# Tuning an antibody Fv against a PqqD family protein

The target is a PqqD family protein: MSLKVSRNPAVDLAPMKNESVLFQPETNKFCLLNATAAFLWNQLERPCTVTELAQKLCDHFDGVSLTEAIRDVEQTVNELLSTKCLTSSQI

The starting Fv, with its heavy and light chains each numbered sequentially: VH: QVQLVQSGAEVKKPGSSVKVSCKASGDVDKYLTISWVRQAPGQGLEWMGGILINYDLKNYAPKFQDTVTITADKSTNTVYMEMRSLRSEDTAVYYCASVEDTPNGNVVLGPWGQGTLVTVSS VL: QSALTQPASVSGSPGQSITISCTGTSSDVENLKYISWYQQHPGKAPKLMIFDVSKRPSGVSNRFSGSKSGNTASLTISGLQVEDEADYYCSSYIKKKKVHVFGGGTKLTVL

This is the structural model for those sequences.
Amino acid sequence: MSLKVSRNPAVDLAPMKNESVLFQPETNKFCLLNATAAFLWNQLERPCTVTELAQKLCDHFDGVSLTEAIRDVEQTVNELLSTKCLTSSQI
Amino acid sequence: QVQLVQSGAEVKKPGSSVKVSCKASGDVDKYLTISWVRQAPGQGLEWMGGILINYDLKNYAPKFQDTVTITADKSTNTVYMEMRSLRSEDTAVYYCASVEDTPNGNVVLGPWGQGTLVTVSS
Amino acid sequence: QSALTQPASVSGSPGQSITISCTGTSSDVENLKYISWYQQHPGKAPKLMIFDVSKRPSGVSNRFSGSKSGNTASLTISGLQVEDEADYYCSSYIKKKKVHVFGGGTKLTVL
């Protein structure tokens, strides 16, 4: 059974000029999302696995291979989990 | 630099199945992807399918989707290609090849295994 | 029916230049931007010679070059040598479907 990730419902998208920024109320900090992280955040209307997110990333960005997408998604998801911006579940 | 070693030649009867193995060694990473390509005698190359081993992500050419199953054993970095309901026209050399991504989003094949001859005859 | 069409054979003499064509026959080949070329000597596995239309892997002689125009990719071998006698396959990665297609192959004879 693959691990699925979801947005933490306590975390909000803060208004910013040119960028997507998350506000994590537990830490009282802002997190700047790069283009990859912003795209992944927007895809998480439902829980997704790393491989599902990687396929979406690869399909959206023309110059990204599936292997590069998996690598990027794993790194980004791990960072967002560590800051509690995402949550994980299995069943 | 990955090295790929395939199982030995096989002789099969029509209607049976065959399972060819491909063991990866050397500079193997967690993103190792293996493709299968066949070549009938005197004929061209034909891509069959592939697997990204550690994520169990599989793709098949439409022609092979119903008769070929690709699996892997992650603990040994060994990929298996099983073909069912063999016919004489399935006589071919079957290659495995590792897959490399380019920065441009392309995917290329190499290095290759040595090939496995599968002969299907009555 | 392959989405990539190659001539069945070409020939040339040592020292000459020859070109092998590969014509896209389907919109699936994505303007040929993912065209690669493989060399195969008898009894051996294929070897990648050109990728991304015109790029050479490390260790491949600069006598091998690739190009494209319209729906046709080309492999050019300059300064033809006897060891260049082999089968040559163009190939395209189809990113939308994550599959590969091969052309039918071209036998190069060096006379």
């Amino acid at each position: 059974m693959s691990l699925k990730v979801s947005r933490n419902p306590a975390v909000d998208l803060a208004p910013m000029k040119n960028e997507s920024v998350l506000f994590q109320p537990e830490t009282n900090k802002f997190c700047l999302l790069n283009a990859t992280a912003a795209f992944l955040w927007n895809q998480l209307e439902r829980p997704c696995t790393v491989t599902e997110l990687a396929q979406k990333l690869c399909d959206h960005f023309d110059g990204v291979s599936l292997t590069e997408a998996i690598r990027d998604v794993e790194q980004t998801v791990n960072e967002l989990l560590s800051t509690k911006c995402l949550t994980s579940s299995q069943i | 630099q990955v090295q790929l070693v395939q199982s030995g030649a096989e002789v099969k009867k029509p209607g049976s199945s065959v399972k060819v193995s491909c063991k990866a060694s050397g500079d193997v990473d967690k993103y190792l992807t293996i493709s299968w390509v066949r070549q009938a005698p005197g004929q061209g190359l034909e891509w069959m399918g592939g697997i990204l081993i550690n994520y169990d992500l599989k793709n098949y050419a439409p022609k092979f989707q119903d008769t070929v199953t690709i699996t892997a054993d992650k603990s040994t970095n060994t990929v298996y290609m099983e073909m069912r309901s063999l016919r004489s026209e399935d006589t071919a050399v079957y290659y495995c090849a590792s897959v490399e991504d380019t920065p441009n989003g392309n995917v290329v094949l190499g290095p290759w295994g040595q090939g496995t001859l599968v002969t299907v005859s009555s | 029916q392959s989405a990539l069409t190659q001539p069945a054979s070409v020939s040339g003499s040592p020292g000459q230049s020859i070109t092998i064509s590969c014509t896209g026959t389907s919109s699936d080949v994505e303007n040929l931007k993912y065209i690669s070329w493989y060399q195969q000597h008898p009894g051996k596995a294929p070897k990648l010679m050109i990728f991304d239309v015109s790029k050479r892997p490390s260790g491949v002689s600069n006598r091998f070059s690739g190009s494209k125009s319209g729906n046709t990719a080309s492999l050019t071998i300059s300064g033809l040598q006897v060891e260049d006698e082999a089968d040559y396959y163009c190939s395209s990665y189809i990113k939308k479907k994550k599959v590969h297609v091969f052309g039918g192959g071209t036998k190069l004879t060096v006379l």

All structures and binding outcomes here are computed predictions, not measurements.

Round 1. Heavy Leu57, in CDR-H2, only grazes target Gln55 and Leu66. How would a version differing from the starting baseline only by heavy Leu57Phe compare? Result: Lower predicted affinity. No reliable binding pose emerges, so contacts cannot explain the drop, though the larger, stiffer ring may fit this edge poorly.

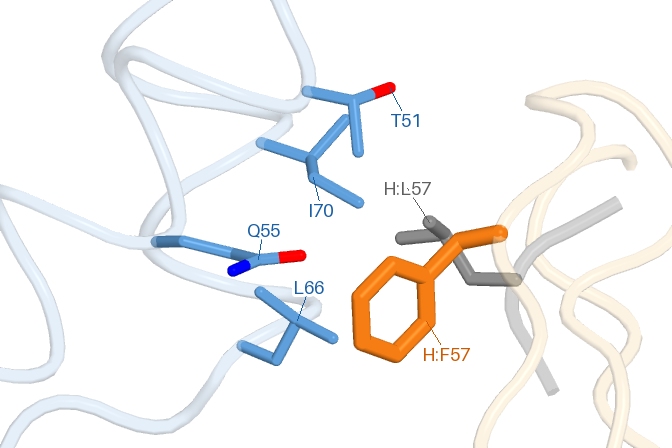
Heavy Leu57Phe near target Thr51, Gln55, Leu66 and Ile70, with the old side chain gray, the new one orange and target residues blue. These views use one predicted model apiece and draw its polar contacts as dashes; the description keeps to bonds found in a majority of the models.

Round 2. Heavy Tyr31 rests against target Thr67, Ile70 and Arg71, heavy Tyr55 against target Thr51, Ile70 and Glu74, and both hydrogen-bond to that glutamate. Heavy Asp101 hydrogen-bonds to target Ser65 and Thr67. Is heavy Tyr31Phe/Tyr55Trp/Asp101Phe an improvement or a regression? Result: A predicted regression. The complex cannot be modelled with confidence. Trading polar groups for bulk may hurt, but no single replacement can be blamed.

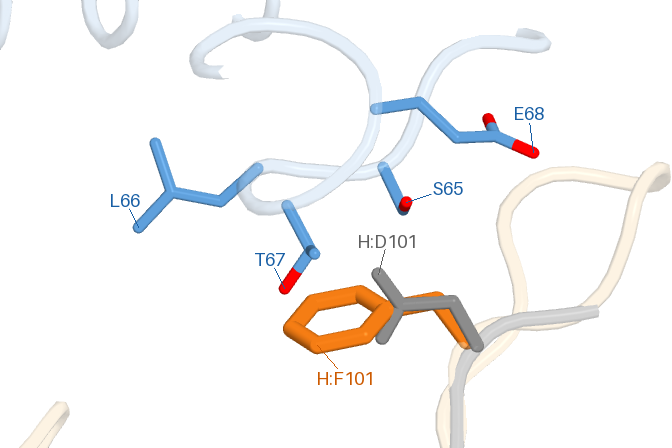
Heavy Asp101Phe, overlaid on the baseline pose, with target Ser65, Leu66, Thr67 and Glu68.

Round 3. Heavy Tyr55Asn puts a short amide in place of the CDR-H2 ring that meets target Thr51, Ile70 and Glu74. Does it gain or lose affinity? Result: It loses predicted affinity. Its pose is uncertain, but asparagine is probably too short both to cover this helical surface and to reach the glutamate.

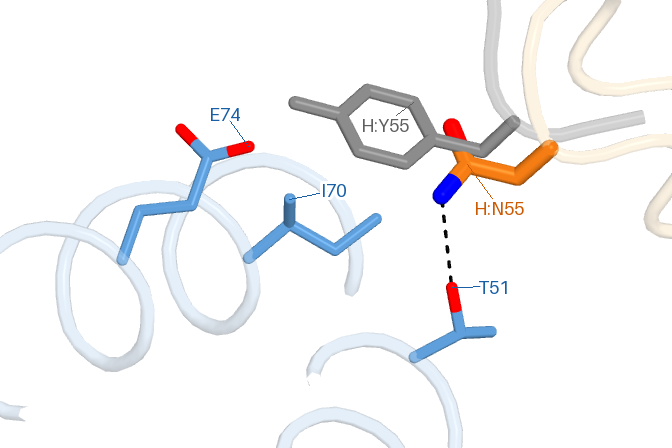
Heavy Tyr55Asn with target Thr51, Ile70 and Glu74.

Round 4. Heavy Gly105, in CDR-H3, brushes the target loop at Gly63, Val64 and Ser65. How does heavy Gly105Asn change binding? Result: It erodes predicted binding. There is no dependable pose to inspect. Glycine allows close approach and unusual backbone angles, and a side chain could interfere with either.

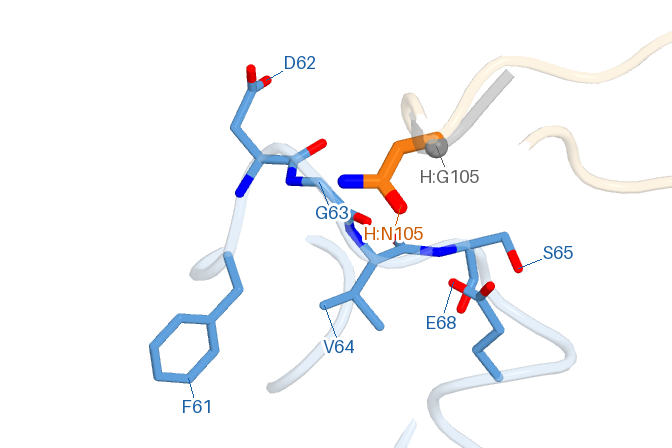
Heavy Gly105Asn, overlaid on the baseline pose, with target Phe61 through Ser65 and Glu68.

Round 5. Imagine heavy Tyr31Ser, which keeps a hydroxyl in CDR-H1 but removes the ring lying on target Thr67, Ile70 and Arg71. How would its affinity compare? Result: Lower than the baseline's, by prediction. The variant finds no convincing pose. Serine likely cannot replace the ring's packing or carry its hydroxyl as far as target Glu74.

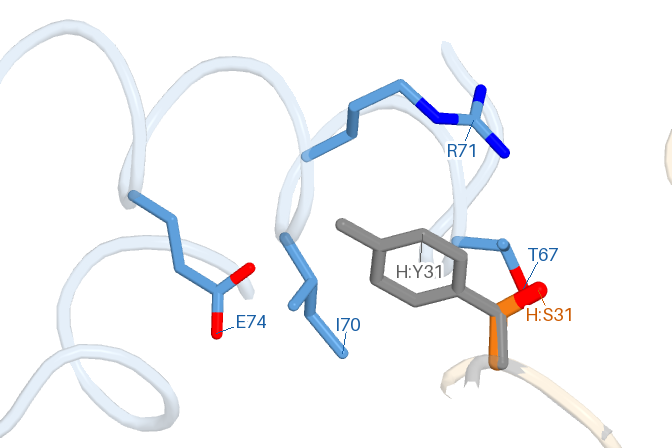
Heavy Tyr31Ser, overlaid on the baseline pose, with target Thr67, Ile70, Arg71 and Glu74.

Round 6. Heavy Thr102 makes only glancing contact with target Glu68. Is heavy Thr102Asp a step forward or back? Result: A step back in modelled binding. Repulsion between the new carboxylate and that glutamate is plausible, although there is no trustworthy pose to confirm it.

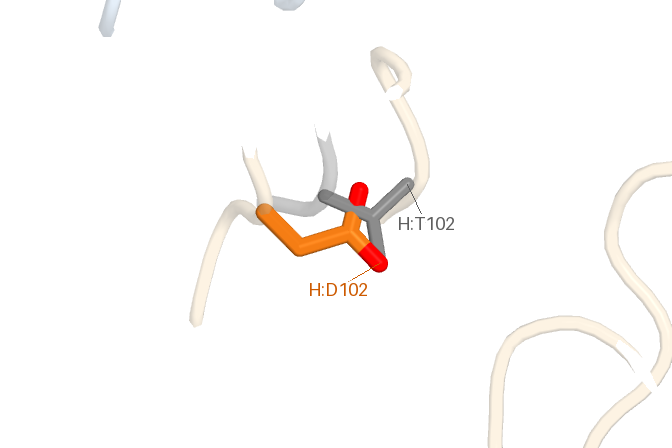
Heavy Thr102Asp, with no target residue close enough to draw.

Round 7. Next along CDR-H3, heavy Pro103 lightly touches target Gly63 and Glu68. Does heavy Pro103Gly gain or lose affinity? Result: It gains a great deal of predicted affinity and becomes the baseline. The glycine makes the same faint contacts, but its surroundings change. Heavy Gly105 forms a backbone-to-backbone hydrogen bond with target Gly63, and light Tyr34 bonds to the backbone of target Asp62. Heavy Asp101 gives up packing on target Ser65 and a hydrogen bond to target Thr67. Removing proline's constraint probably lets CDR-H3 settle against the target loop.

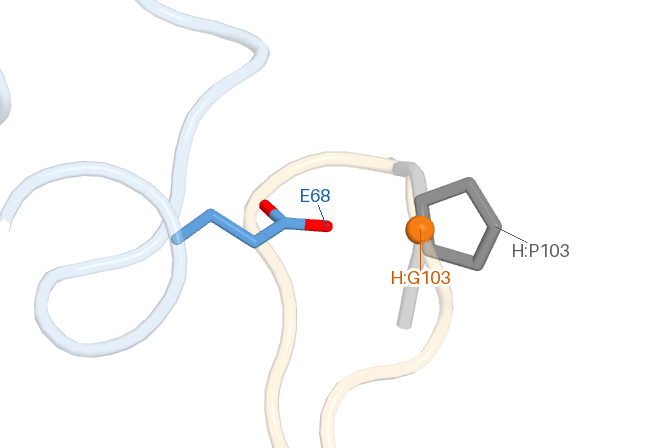
Heavy Pro103Gly with target Glu68.

Round 8. Heavy Asp101 now hydrogen-bonds to target Ser65 and lies against Glu68. Light Tyr34 holds the backbone of target Asp62, while light Lys98 pairs with target Asp59 and leans on Gln55 and Leu66. What does heavy Asp101Gly with light Tyr34Glu/Lys98Arg do to binding? Result: It severely erodes predicted binding. No credible pose remains. A glutamate near target Asp62 is one suspect and the lost bond to target Ser65 another, but their effects cannot be separated.

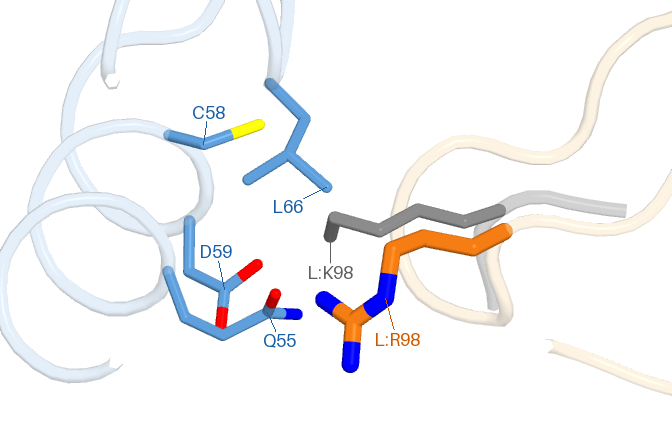
Light Lys98Arg, overlaid on the baseline pose, with target Gln55, Cys58, Asp59 and Leu66.

Round 9. Picture heavy Tyr31Phe alone, which keeps the ring but deletes the hydroxyl that bonds to target Glu74. How would it compare? Result: Comparable predicted affinity, so the baseline keeps tyrosine. Phenylalanine still sits on target Thr67, Ile70 and Arg71, without the hydrogen bond. Taken with the serine in round 5, this suggests that the ring matters more than the hydroxyl.

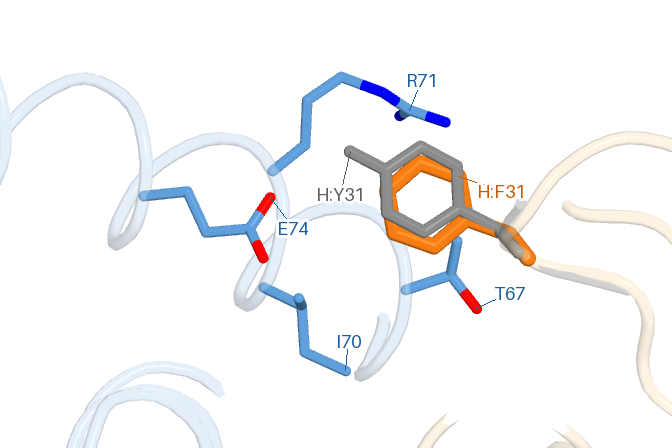
Heavy Tyr31Phe with target Thr67, Ile70, Arg71 and Glu74.

Round 10. Heavy Tyr31 covers the target helix around Ile70, heavy Asn54 has no lasting target contact, and heavy Leu57 now rests on target Thr51. Is heavy Tyr31Ala/Asn54Thr/Leu57Phe an improvement or a regression? Result: A large predicted regression. The Fv cannot be placed reliably. The loss echoes rounds 1 and 5, though each replacement's share is unknown.

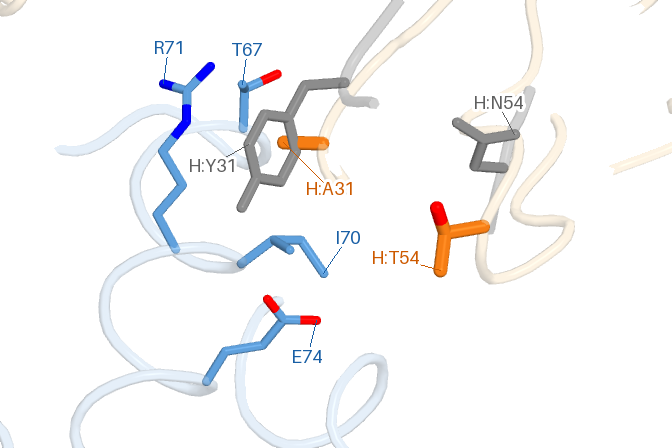
Heavy Tyr31Ala/Asn54Thr with target Thr67, Ile70, Arg71 and Glu74.

Round 11. Heavy Tyr55, Asp101 and Gly105 hydrogen-bond to target Glu74, Ser65 and Gly63 respectively, and the tyrosine also lies on target Thr51 and Ile70. Does heavy Tyr55His/Asp101Asn/Gly105Thr gain or lose affinity? Result: It is predicted to lose heavily. With the pose unresolved, the cause stays open. A smaller ring at heavy 55 and a branched side chain at heavy 105 are both candidates, in line with rounds 3 and 4.

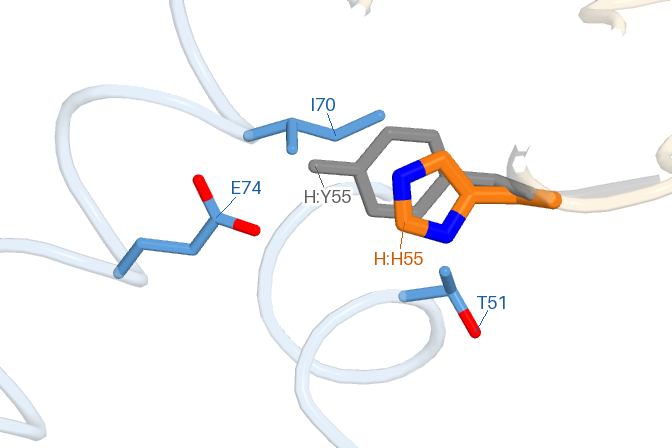
Heavy Tyr55His, overlaid on the baseline pose, with target Thr51, Ile70 and Glu74.

Round 12. Light Tyr34, in CDR-L1, hydrogen-bonds to the backbone of target Asp62. How does light Tyr34Arg affect binding? Result: It boosts predicted binding and joins the baseline. Arginine keeps the backbone bond and adds a salt bridge to the same aspartate. Elsewhere, light Lys95 comes to rest against target Asp62, and heavy Asp101 gains a salt bridge with target Arg71. A long, positive hydrogen-bond donor seems well suited to a loop offering both backbone oxygens and a negative charge.

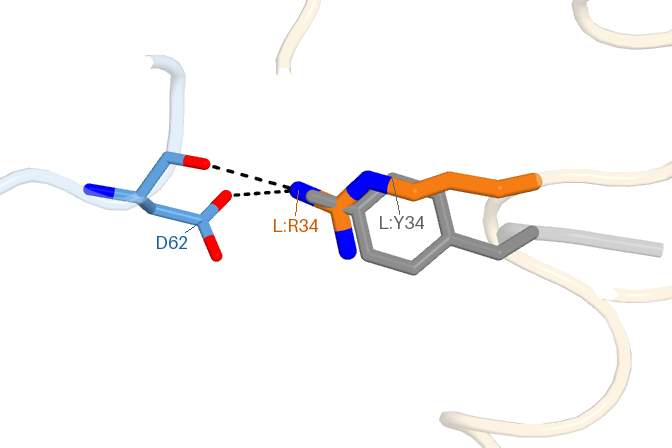
Light Tyr34Arg with target Asp62.

Round 13. Heavy Tyr31 spans target Thr67, Ile70, Arg71 and Glu74, heavy Leu57 meets target Thr51, and light Arg34 grips target Asp62. How would heavy Tyr31Trp/Leu57Asp with light Arg34Asn compare? Result: Far lower predicted affinity. No clear pose is found. An oversized ring, an added acid facing a largely acidic site and a lost salt bridge could each contribute.

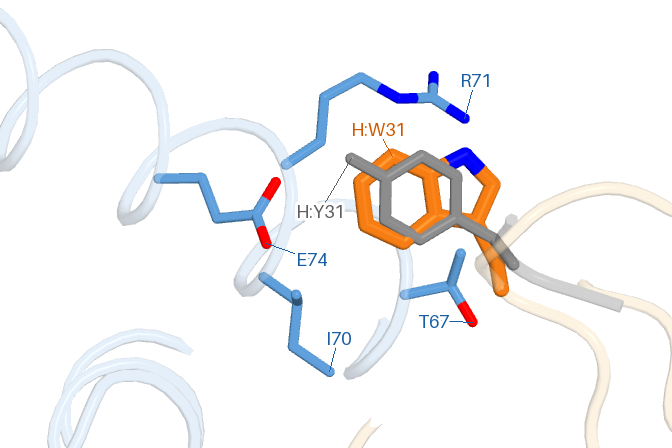
Heavy Tyr31Trp with target Thr67, Ile70, Arg71 and Glu74.

Round 14. Heavy Leu52 skims target Thr67 and Ile70, heavy Asn54 has no consistent partner, and heavy Val107 just reaches target Ser65. Is heavy Leu52Ile/Asn54Ile/Val107Thr an improvement or a regression? Result: A predicted improvement, and all three replacements enter the baseline. Heavy Ile52 nestles against target Leu66 and Ile70, while heavy Ile54 and Thr107 engage no more than their predecessors. Heavy Asp29 gains a salt bridge with target Arg71, and heavy Tyr31 adds packing on target Glu74. A better hydrophobic fit at heavy 52 is an appealing explanation, but no variant isolates it.

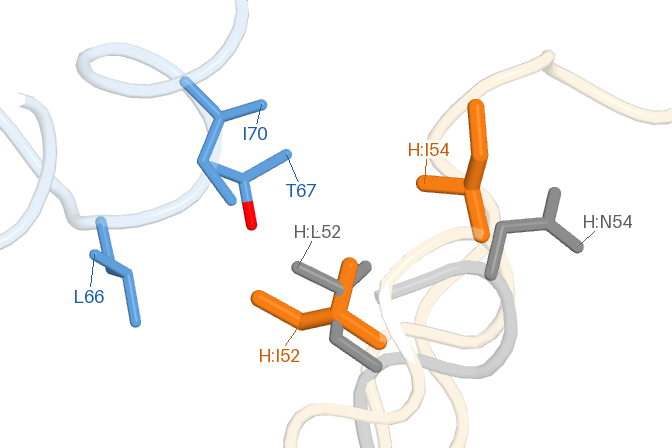
Heavy Leu52Ile/Asn54Ile with target Leu66, Thr67 and Ile70.

Round 15. Light His100, in CDR-L3, makes no persistent contact with the target. Does light His100Tyr gain or lose affinity? Result: Neither, by prediction, and histidine stays. Tyrosine finds no steady partner either, which probably explains why the exchange matters so little.

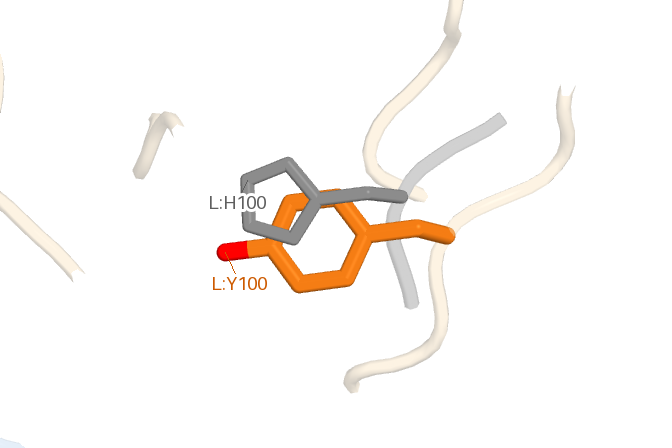
Light His100Tyr, with no target residue close enough to draw.

Round 16. Heavy Asn104 sits at the fringe of target Asp62 and Gly63. How does heavy Asn104Thr change binding? Result: It leaves predicted binding about as it is, and the baseline stands. Threonine brushes the same residues, suggesting that neither small polar side chain contributes much.

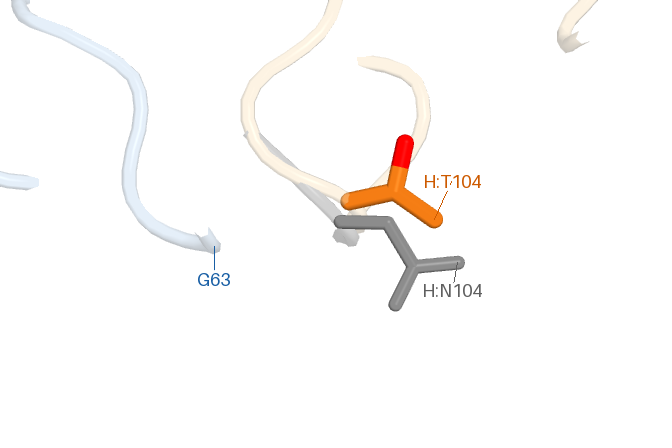
Heavy Asn104Thr with target Gly63.

Round 17. Heavy Tyr31 lies along the target helix from Thr67 to Glu74, heavy Ile52 contacts target Leu66 and Ile70, and heavy Gly105 bonds to the backbone of target Gly63. How would heavy Tyr31Gly/Ile52Val/Gly105Arg compare? Result: Far lower computed affinity than the baseline. The pose is too uncertain to read. The replacements plausibly strip packing from the helix and crowd the loop at the same time.

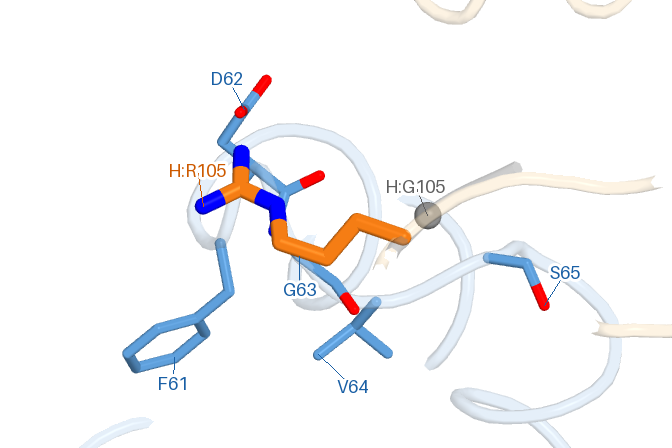
Heavy Gly105Arg, overlaid on the baseline pose, with target Phe61 through Ser65.

Round 18. Heavy Tyr31Arg puts a flexible, positive side chain where the ring covers target Thr67, Ile70, Arg71 and Glu74. Is it an improvement or a regression? Result: A large predicted regression. Arginine forms a salt bridge with target Glu74, but it lies against the like-charged target Arg71 and no longer covers Thr67 or Ile70. The salt bridges from heavy Asp29 to target Arg71 and from heavy Lys30 to target Glu74 disappear, as does heavy Ile52's packing on target Ile70. The new charge pair apparently cannot repay the lost packing and disturbed neighbours.

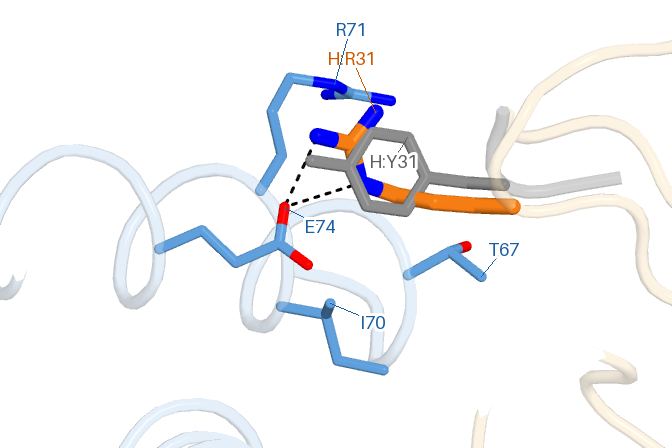
Heavy Tyr31Arg with target Thr67, Ile70, Arg71 and Glu74.

The best design overall is the baseline from round 14, carrying heavy Leu52Ile/Asn54Ile/Pro103Gly/Val107Thr and light Tyr34Arg. It is predicted to bind far better than the start, and its interface is modelled with moderate confidence.

Its sequence is: VH: QVQLVQSGAEVKKPGSSVKVSCKASGDVDKYLTISWVRQAPGQGLEWMGGIIIIYDLKNYAPKFQDTVTITADKSTNTVYMEMRSLRSEDTAVYYCASVEDTGNGNTVLGPWGQGTLVTVSS VL: QSALTQPASVSGSPGQSITISCTGTSSDVENLKRISWYQQHPGKAPKLMIFDVSKRPSGVSNRFSGSKSGNTASLTISGLQVEDEADYYCSSYIKKKKVHVFGGGTKLTVL

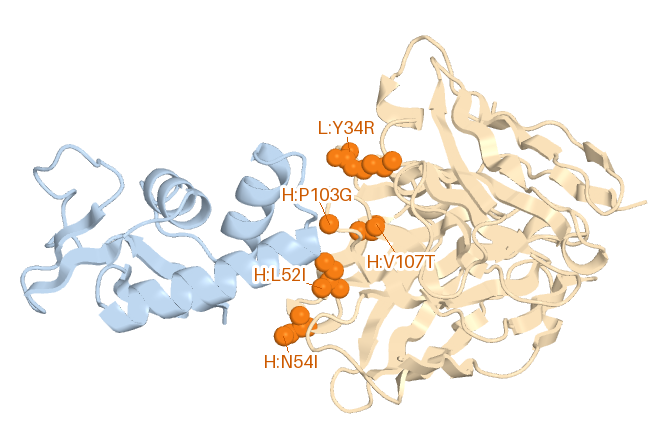
The whole final complex, with the target pale blue, the binder pale orange and side chains that differ from the start as orange spheres.

So what does this target want from a binder? On its helical face, around Thr51 and from Leu66 to Glu74, the predictions favor aromatic and aliphatic packing bordered by matching charges. Heavy 31 does best with tyrosine or phenylalanine, and heavy 55 with tyrosine. Leucine is preferred over phenylalanine at heavy 57. Isoleucine at heavy 52 fits against target Leu66 and Ile70, although its benefit is seen only alongside two other replacements. At the border, heavy Asp29 and Lys30 pair with target Arg71 and Glu74.

Along the target's acidic stretch from Cys58 to Ser65, the predictions favor positive side chains and backbone hydrogen bonds. Light Lys33 and Arg34 pair with target Asp62, light Lys98 pairs with target Asp59, and light Lys95 bonds to the target backbone. Of these, only the arginine is tested on its own. In CDR-H3, glycines at heavy 103 and 105 appear to let the backbone meet target Gly63, while heavy Asp101 holds target Ser65.

The predictions argue against a small or positive residue at heavy 31, a short one at heavy 55, a side chain at heavy 105 and an acid at heavy 102, near target Glu68. Every round that replaces several established contacts at once also lowers predicted binding, so those contacts are best preserved while their neighbours are explored.